Designing a minibinder against GatD

The target is the bacterial lipid II isoglutaminyl synthase (glutamine-hydrolyzing) subunit GatD: MRLTICWLYARTMNIYGDRGNVLALVERCRRRGIETEVVEIGVGEPLEPGRCDLFFWGGGQDREQIAAAEDLQGTKGEVLRAEIERGVPLLAVCGGYQLLGRFYRPHEGPELPGLGVFDAWTVAGSRRMIGNVVVDSPDFGELVGFENHSGRTFLGPGARPLGTVRIGYGNNGKDRTEGCRYRNAIGTYLHGPVLPKNPQLADHLIACALALHGWVGSLEPLDDALARVAHEEAVERARVERPTLRRFWPLTRR

The starting binder is: MLDFIKKAVKVTKPGEFNETELRLAFKSIVYPEMDEFPEGFEEEFEKRWKEFLKKFKEILEKK

Structure prediction before any mutation:
């Protein structure tokens, strides 16, 4: 059995170690004898219906987000939305998450249209929300990651959050929501990368992808003791929220 | 860092560890905010990863 993982805008939208999410998915499949193919789909490259079993879309800077937003204005965006409606799992982080909503409104310049998959929208804020973040998800339990974003995301009345912020900022730093879910698509601000520290989320995505092939059952458990150590370490670091962040972050202009 | 190394070694069977997962865990804890390949930083990350891996293996061998 082979899964095709489609990595949207891999060369231009891959900040904060987000490629580690693709690597984690591939490795967890390999450990179960599931073959994977990683297909990069960038600006100007077609997206064919039925080709992809799982989508990943990472964060990017404003210029790269503009290019992706424009690239999705026609047939490619229609296909991506149709695949999400069909139940293809997707993980979108930061910039990718923002462009799956209604729109992204930057400080300057025109609004970037989103795909409209999530009933959500994002407005650029004046301050960056930075730090380790802990989220209580009704579907996935405790999630931990790292956030670094100036965009403030607001959920519409039909939206379903990924979870509730216990420590950190989340979508907007005010309403304590984090991320968004629609069908098997998940948008989140959790970086770091998120999947190695939250193996239950990685396995959920893999299981959704296998279900597209008519697979039924439970994934064989993997020995996740190392992932659990990393998860617990990140949660503890979120609790202390001290100048210790400067010790883990090289002193550079950011 | 040493505390994290010791915790990671404690859950690792001698002679059998997944270097890919260890590297991903290391990245996610030490540099959760950094891209693995920013200019100049990729070299710094690889240096620190090699130091971490060396220390991890030394402690694992004594287990």
């Amino acid at each position: 059995m082979r899964l095709t993982i489609c990595w949207l805008y891999a060369r231009t939208m891959n900040i904060y170690g987000d490629r580690g999410n693709v690597l984690a998915l591939v490795e967890r499949c390999r450990r179960r004898g599931i073959e994977t193919e990683v297909v990069e789909i960038g600006v100007g490259e077609p997206l064919e219906p039925g080709r992809c079993d799982l989508f990943f879309w990472g964060g990017g800077q404003d210029r790269e987000q503009i290019a992706a937003a424009e690239d999705l204005q026609g047939t490619k965006g229609e296909v991506l939305r149709a695949e999400i409606e069909r139940g293809v799992p997707l993980l979108a982080v930061c910039g990718g998450y923002q462009l799956l909503g209604r729109f992204y409104r930057p400080h300057e310049g025109p609004e970037l249209p989103g795909l409209g998959v999530f009933d959500a929208w994002t407005v650029a804020g004046s301050r960056r929300m930075i730090g380790n973040v802990v989220v209580d998800s009704p579907d996935f339990g405790e999630l931990v990651g790292f956030e670094n974003h100036s965009g403030r995301t607001f959920l519409g009345p039909g939206a379903r959050p990924l979870g509730t912020v216990r420590i950190g900022y989340g979508n907007n730093g005010k309403d304590r929501t984090e991320g968004c879910r629609y069908r098997n698509a998940i948008g989140t601000y959790l970086h770091g990368p998120v999947l190695p520290k939250n193996p239950q989320l990685a396995d959920h995505l893999i299981a959704c992808a296998l279900a597209l092939h008519g697979w039924v059952g439970s994934l064989e458990p993997l020995d996740d003791a190392l992932a659990r150590v990393a998860h617990e370490e990140a949660v503890e670091r979120a609790r202390v929220e001290r100048p210790t962040l400067r010790r883990f972050w090289p002193l550079t202009r950011r | 860092m040493l505390d994290f190394i010791k915790k990671a070694v404690k859950v690792t069977k001698p002679g059998e560890f997944n270097e890919t997962e260890l590297r991903l865990a290391f990245k996610s804890i030490v540099y959760p905010e950094m891209d693995e390949f920013p200019e100049g930083f990729e070299e710094e990350f690889e240096k620190r990863w090699k130091e971490f891996l060396k220390k991890f293996k030394e402690i694992l061998e004594k287990k």

All structures and binding effects here are computed, not measured.

What does p.Ser28Arg/p.Glu33Asp/p.Phe37Tyr do to the starting binder, our first reference? In its second helix, Ser28 makes a backbone hydrogen bond with target Lys197 and Glu33 meets target Phe146; loop residue Phe37 grazes target Asn14. The predicted loss is large, with no reliable pose. Arginine may be too long and too positive beside Lys197, though no swap is isolated.

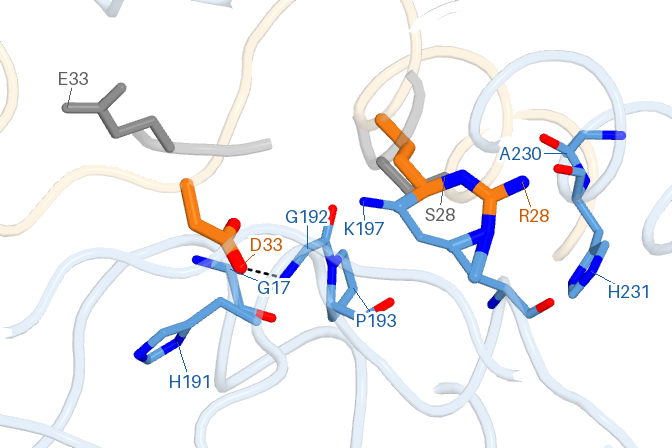
Binder swaps p.Ser28Arg/p.Glu33Asp near target Gly192, Pro193 and Lys197, with old side chains gray, new ones orange and target residues blue. Throughout, dashed lines are the polar contacts of just the one model drawn; the text goes by what most predictions agree on, which may be fewer bonds.

How does p.Asn18Leu/p.Ala25Lys/p.Glu36Ser fare? Loop residue Asn18 hydrogen-bonds to target Glu27, Ala25 in the second helix touches target Leu226, and Glu36 has no lasting partner. This candidate is predicted to bind much more weakly, and its placement is uncertain. Leucine cannot keep the side-chain hydrogen bond, and lysine may put charge against a greasy surface.

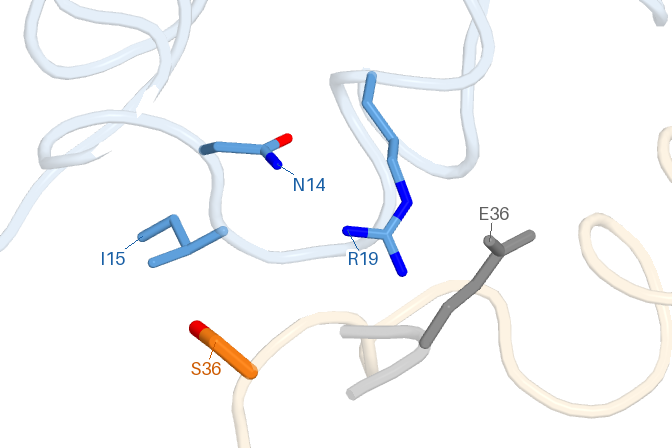
Swap p.Glu36Ser, overlaid on the reference pose, near target Asn14, Ile15 and Arg19.

What follows from p.Glu21Asp/p.Leu24Trp/p.Glu33Thr, all in the second helix? Glu21 pairs with target Arg31 beside target Glu27, Leu24 nestles among target Gly20, Leu23, Ala24 and Pro196, and Glu33 meets target Phe146. The candidate is inferior by the score. Asp21 keeps the salt bridge and Trp24 the same neighbors, but Thr33 disengages and the binder shifts, losing hydrogen bonds to target Glu27 and Gly192. Tryptophan's bulk may force that movement.

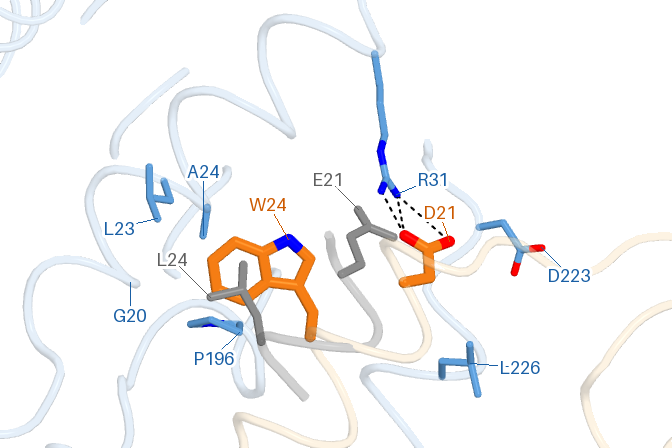
Swaps p.Leu24Trp/p.Glu21Asp near target Leu23, Ala24, Arg31 and Pro196.

What about p.Asn18Tyr/p.Pro32His? Asn18 bonds to target Glu27, while Pro32, late in the second helix, rests against target Phe146. The result is a predicted loss. Tyr18 lies against target Arg31, and His32 hydrogen-bonds to target Asn132 and Lys197 as the pose moves. These additions apparently fail to repay lost bonds, including the one to Glu27.

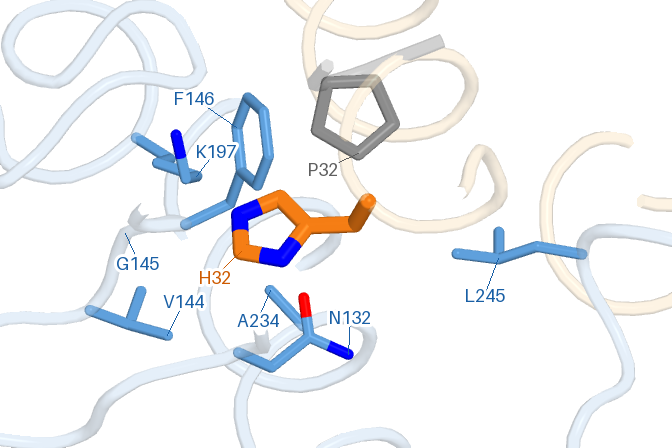
Swap p.Pro32His near target Asn132, Phe146 and Lys197.

Where does p.Lys7Glu/p.Ser28Ala/p.Ile29Phe lead? Lys7, in the first helix, forms a salt bridge with target Glu233. Ser28 bonds to target Lys197, and neighboring Ile29 covers target Ala230, Glu233 and Ala234. The candidate is predicted to bind more weakly. The bridge and hydrogen bond disappear, and Phe29 leaves both alanines for target Val229. Charge reversal and a poorer fit are both plausible causes.

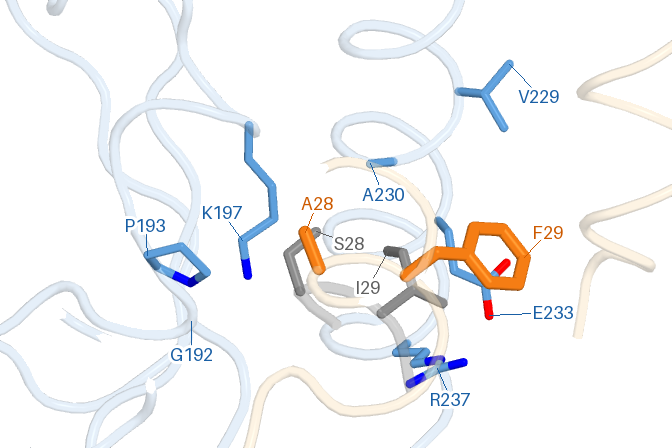
Swaps p.Ile29Phe/p.Ser28Ala near target Lys197, Val229, Ala230 and Glu233.

And p.Lys7Leu/p.Ser28Asn? The outgoing residues again engage target Glu233 and Lys197. The candidate is far inferior by the score and finds no dependable pose. Leucine cannot form the salt bridge, and asparagine may fit poorly in serine's space.

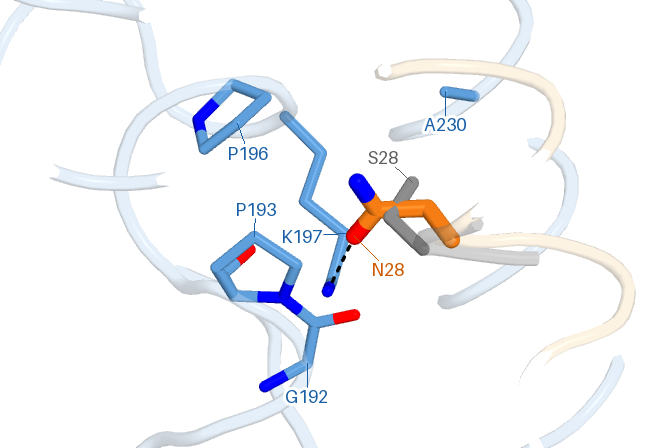
Swap p.Ser28Asn near target Pro193, Lys197 and Ala230.

What comes of p.Ser28Pro/p.Met34Gln/p.Phe37Trp? Ser28 bonds to target Lys197; in the following loop, Met34 brushes target Tyr16 and Gly17, and Phe37 target Asn14. A loss is predicted. Trp37 reaches Tyr16, but Gln34 makes no lasting contact, the hydrogen bond goes and the binder shifts. Proline, lacking a backbone NH, may distort the helix.

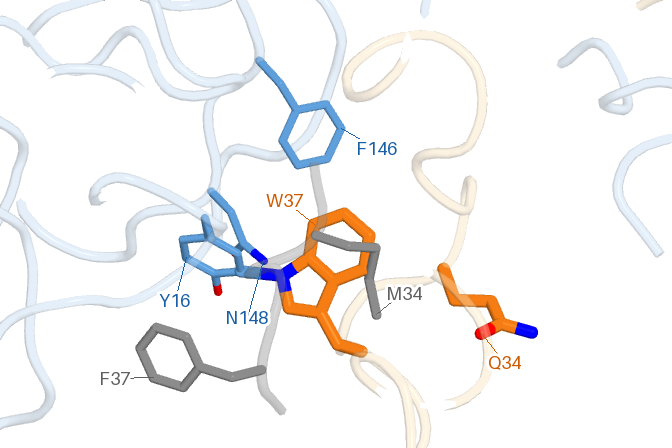
Swaps p.Met34Gln/p.Phe37Trp near target Tyr16 and Phe146, with the reference overlaid on the new pose.

How does p.Lys7Arg/p.Pro32Ala/p.Lys54Glu compare? Lys7 pairs with target Glu233, Pro32 touches target Phe146, and Lys54, in the third helix, has no steady partner. This is a predicted gain and becomes the reference. Arg7 keeps the bridge and adds target Val229, while Ala32's backbone bonds to target Asn132; Glu54 stays uninvolved. The shifted pose gives up hydrogen bonds to target Gly192 and Lys197 but sets binder Tyr31 against target Tyr16, Gly17 and Gly192. Removing proline may relax the helix, though no swap is tested alone.

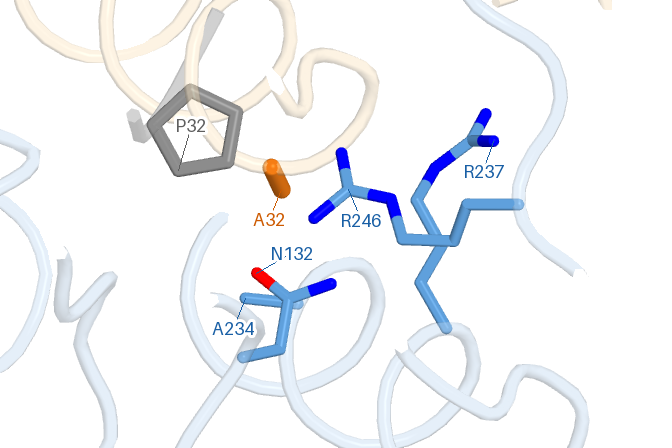
Swap p.Pro32Ala near target Asn132, Ala234 and Arg237, with the previous reference overlaid on the new pose.

What is the effect of p.Asn18Asp/p.Phe37Ala? Asn18 bonds to target Glu27, and Phe37 now lies against target Tyr16 and Phe146. The candidate is inferior by the score. Asp18 pairs with target Arg30 but sits near the equally negative Glu27, and Ala37 only skims Tyr16. Repulsion replacing a hydrogen bond may contribute.

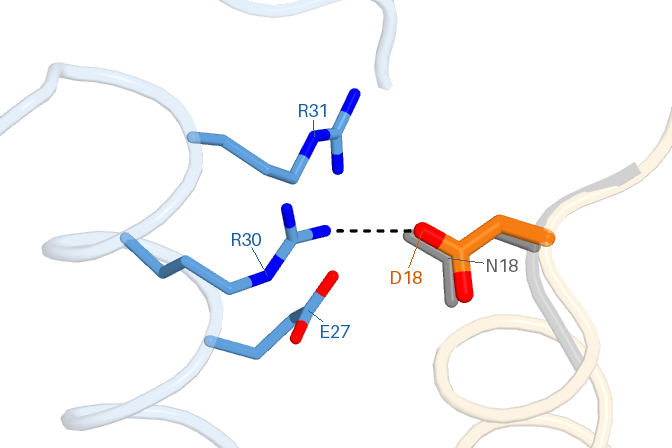
Swap p.Asn18Asp near target Glu27, Arg30 and Arg31.

What does p.Ala8Leu/p.Phe37Asp bring? Ala8, in the first helix, scarcely reaches target Leu226 and Val229, while Phe37 contacts target Tyr16 and Phe146. The candidate is predicted to bind more tightly and takes over as the reference. Leu8 settles against both aliphatic residues, and Asp37 lets go of the target. The pose shifts, regaining the Ser28 bond to target Lys197 and losing Ala32's to target Asn132. Better hydrophobic filling probably helps, and the ring at 37 appears dispensable.

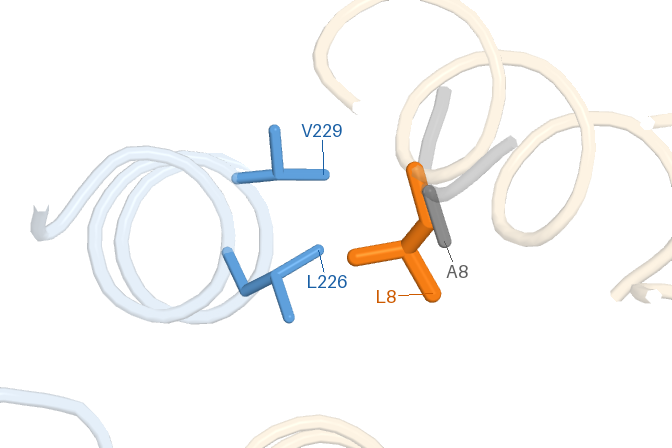
Swap p.Ala8Leu near target Leu226 and Val229.

How about p.Leu8Val/p.Ser28Val/p.Met34Ile? Leu8 spans target Leu226 and Val229, Ser28 bonds to target Lys197, and Met34 grazes target Tyr16. Predicted binding is essentially unchanged, so the reference stays. Val8 keeps only Leu226, Val28 trades the hydrogen bond for contact with target Ala230, and Ile34 brushes target Phe146 and Trp249. Gains and losses may cancel in the shifted pose.

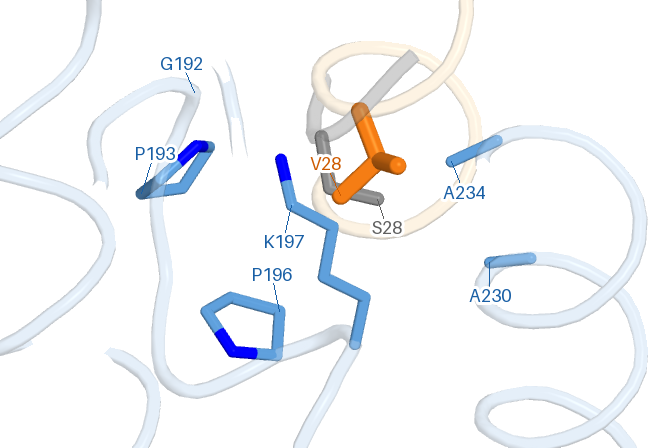
Swap p.Ser28Val near target Lys197, Ala230 and Ala234.

What happens with p.Leu22Ile/p.Leu24Ile/p.Ala25Asn, in the second helix? Leu22 touches target Leu226, Leu24 fills the site around target Leu23 and Pro196, and Ala25 lightly meets target Leu226 and Ala230. The predicted loss is large. Ile22 keeps its partner, but Ile24 loses target Gly20 and Ala24, and Asn25 presses against Leu226 and Ala230. Altered branching and a polar amide in nonpolar surroundings are likely liabilities.

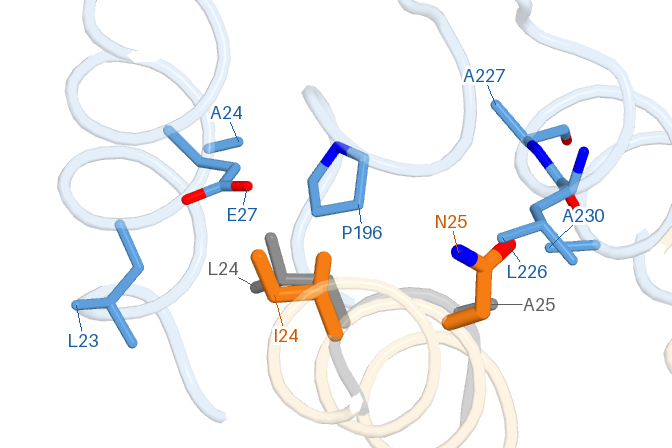
Swaps p.Leu24Ile/p.Ala25Asn near target Leu23, Pro196, Leu226 and Ala230.

What does p.Arg7Lys/p.Glu42Lys change? Arg7 touches target Val229 and pairs with target Glu233; Glu42, in the third helix, has no regular partner. The candidate is level by the score and is not kept. Lys7 loses Val229 but preserves the bridge, and Lys42 stays free, suggesting that either positive residue serves at 7.

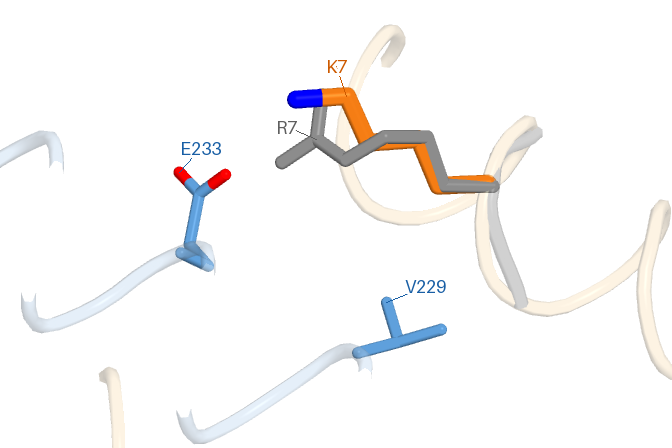
Swap p.Arg7Lys near target Val229 and Glu233.

How does p.Thr12Phe/p.Tyr31Arg turn out? Loop residue Thr12 grazes target Leu226, and Tyr31, in the second helix, covers target Tyr16, Gly17 and Gly192. The candidate is predicted to bind far more weakly. Phe12 gains firmer contact with Leu226, but Arg31 turns to target Phe146 and the binder moves. Arginine may be a poor substitute for a flat ring against glycines, though Phe12 could also disturb the fit.

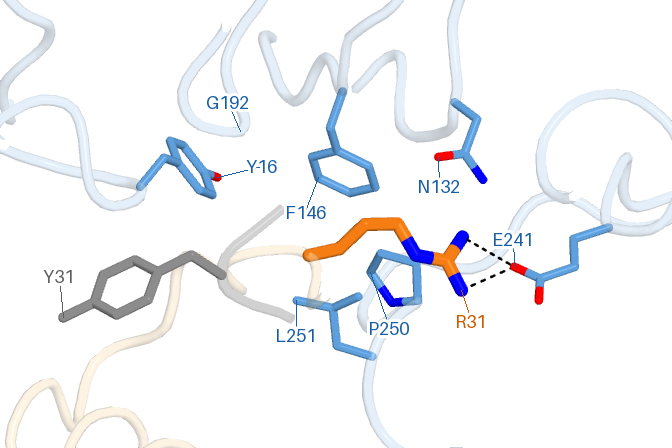
Swap p.Tyr31Arg near target Tyr16, Phe146 and Gly192.

What results from p.Glu33Asp/p.Pro38Ser? Glu33 now pairs with target Arg237 and touches target Arg246, while loop residue Pro38 has no steady contact. The candidate is superior by the score and becomes the reference. Asp33 retains just the salt bridge, and Ser38 remains unengaged, so the contacts do not explain the gain. Asp33 also appeared in the first candidate, so its company or background evidently matters.

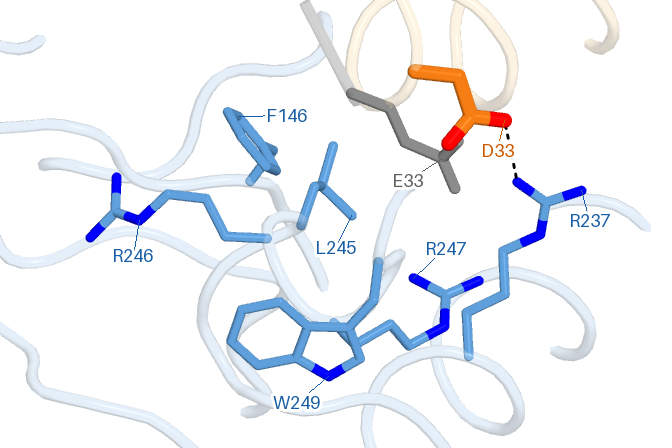
Swap p.Glu33Asp near target Phe146, Arg237 and Arg246.

What does p.Leu24Phe/p.Ala32Phe do? Leu24 sits among target Gly20, Leu23, Ala24 and Pro196, and Ala32 now touches target Phe146. The outcome is a predicted loss. Phe24 exchanges Gly20 for target Glu27, and Phe32 adds target Asn132 and Gly145, but the pose shifts and binder Lys27, Ser28 and Ile29 each lose an interaction. The rings may be too bulky for the helix to seat properly.

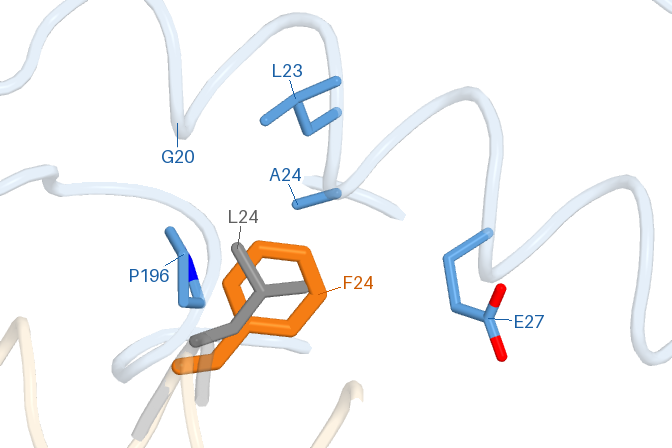
Swap p.Leu24Phe near target Gly20, Leu23, Glu27 and Pro196.

The best design carries p.Lys7Arg/p.Ala8Leu/p.Pro32Ala/p.Glu33Asp/p.Phe37Asp/p.Pro38Ser/p.Lys54Glu. It is far superior to the start by the score, with a confidently modelled interface.

Its sequence is: MLDFIKRLVKVTKPGEFNETELRLAFKSIVYADMDEDSEGFEEEFEKRWKEFLEKFKEILEKK

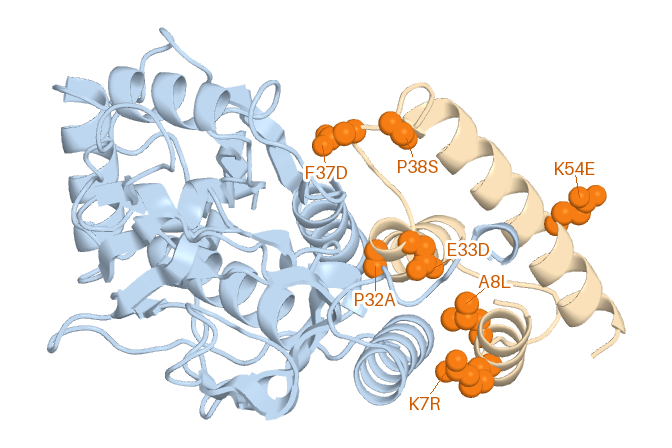
The final complex, with the target pale blue, the binder pale orange and side chains that differ from the start as orange spheres.

Although swaps were always tested in groups, the predictions favor nonpolar side chains at binder positions 4, 8, 11 and 29, along the target helix bearing Leu226, Val229 and Ala230. They favor leucine at 24, tyrosine at 31 against target Tyr16 and Gly17, alanine at 25 and 32, and serine or perhaps valine at 28. Around this core, they favor a positive residue at 7 for target Glu233, asparagine at 18 for target Glu27, and acidic residues at 21 and 33 for target Arg31 and Arg237. They disfavor rings at 24, 29 and 32, larger polar side chains at 25 and 28, and negative charge at 7 or 18, even where such swaps add contacts.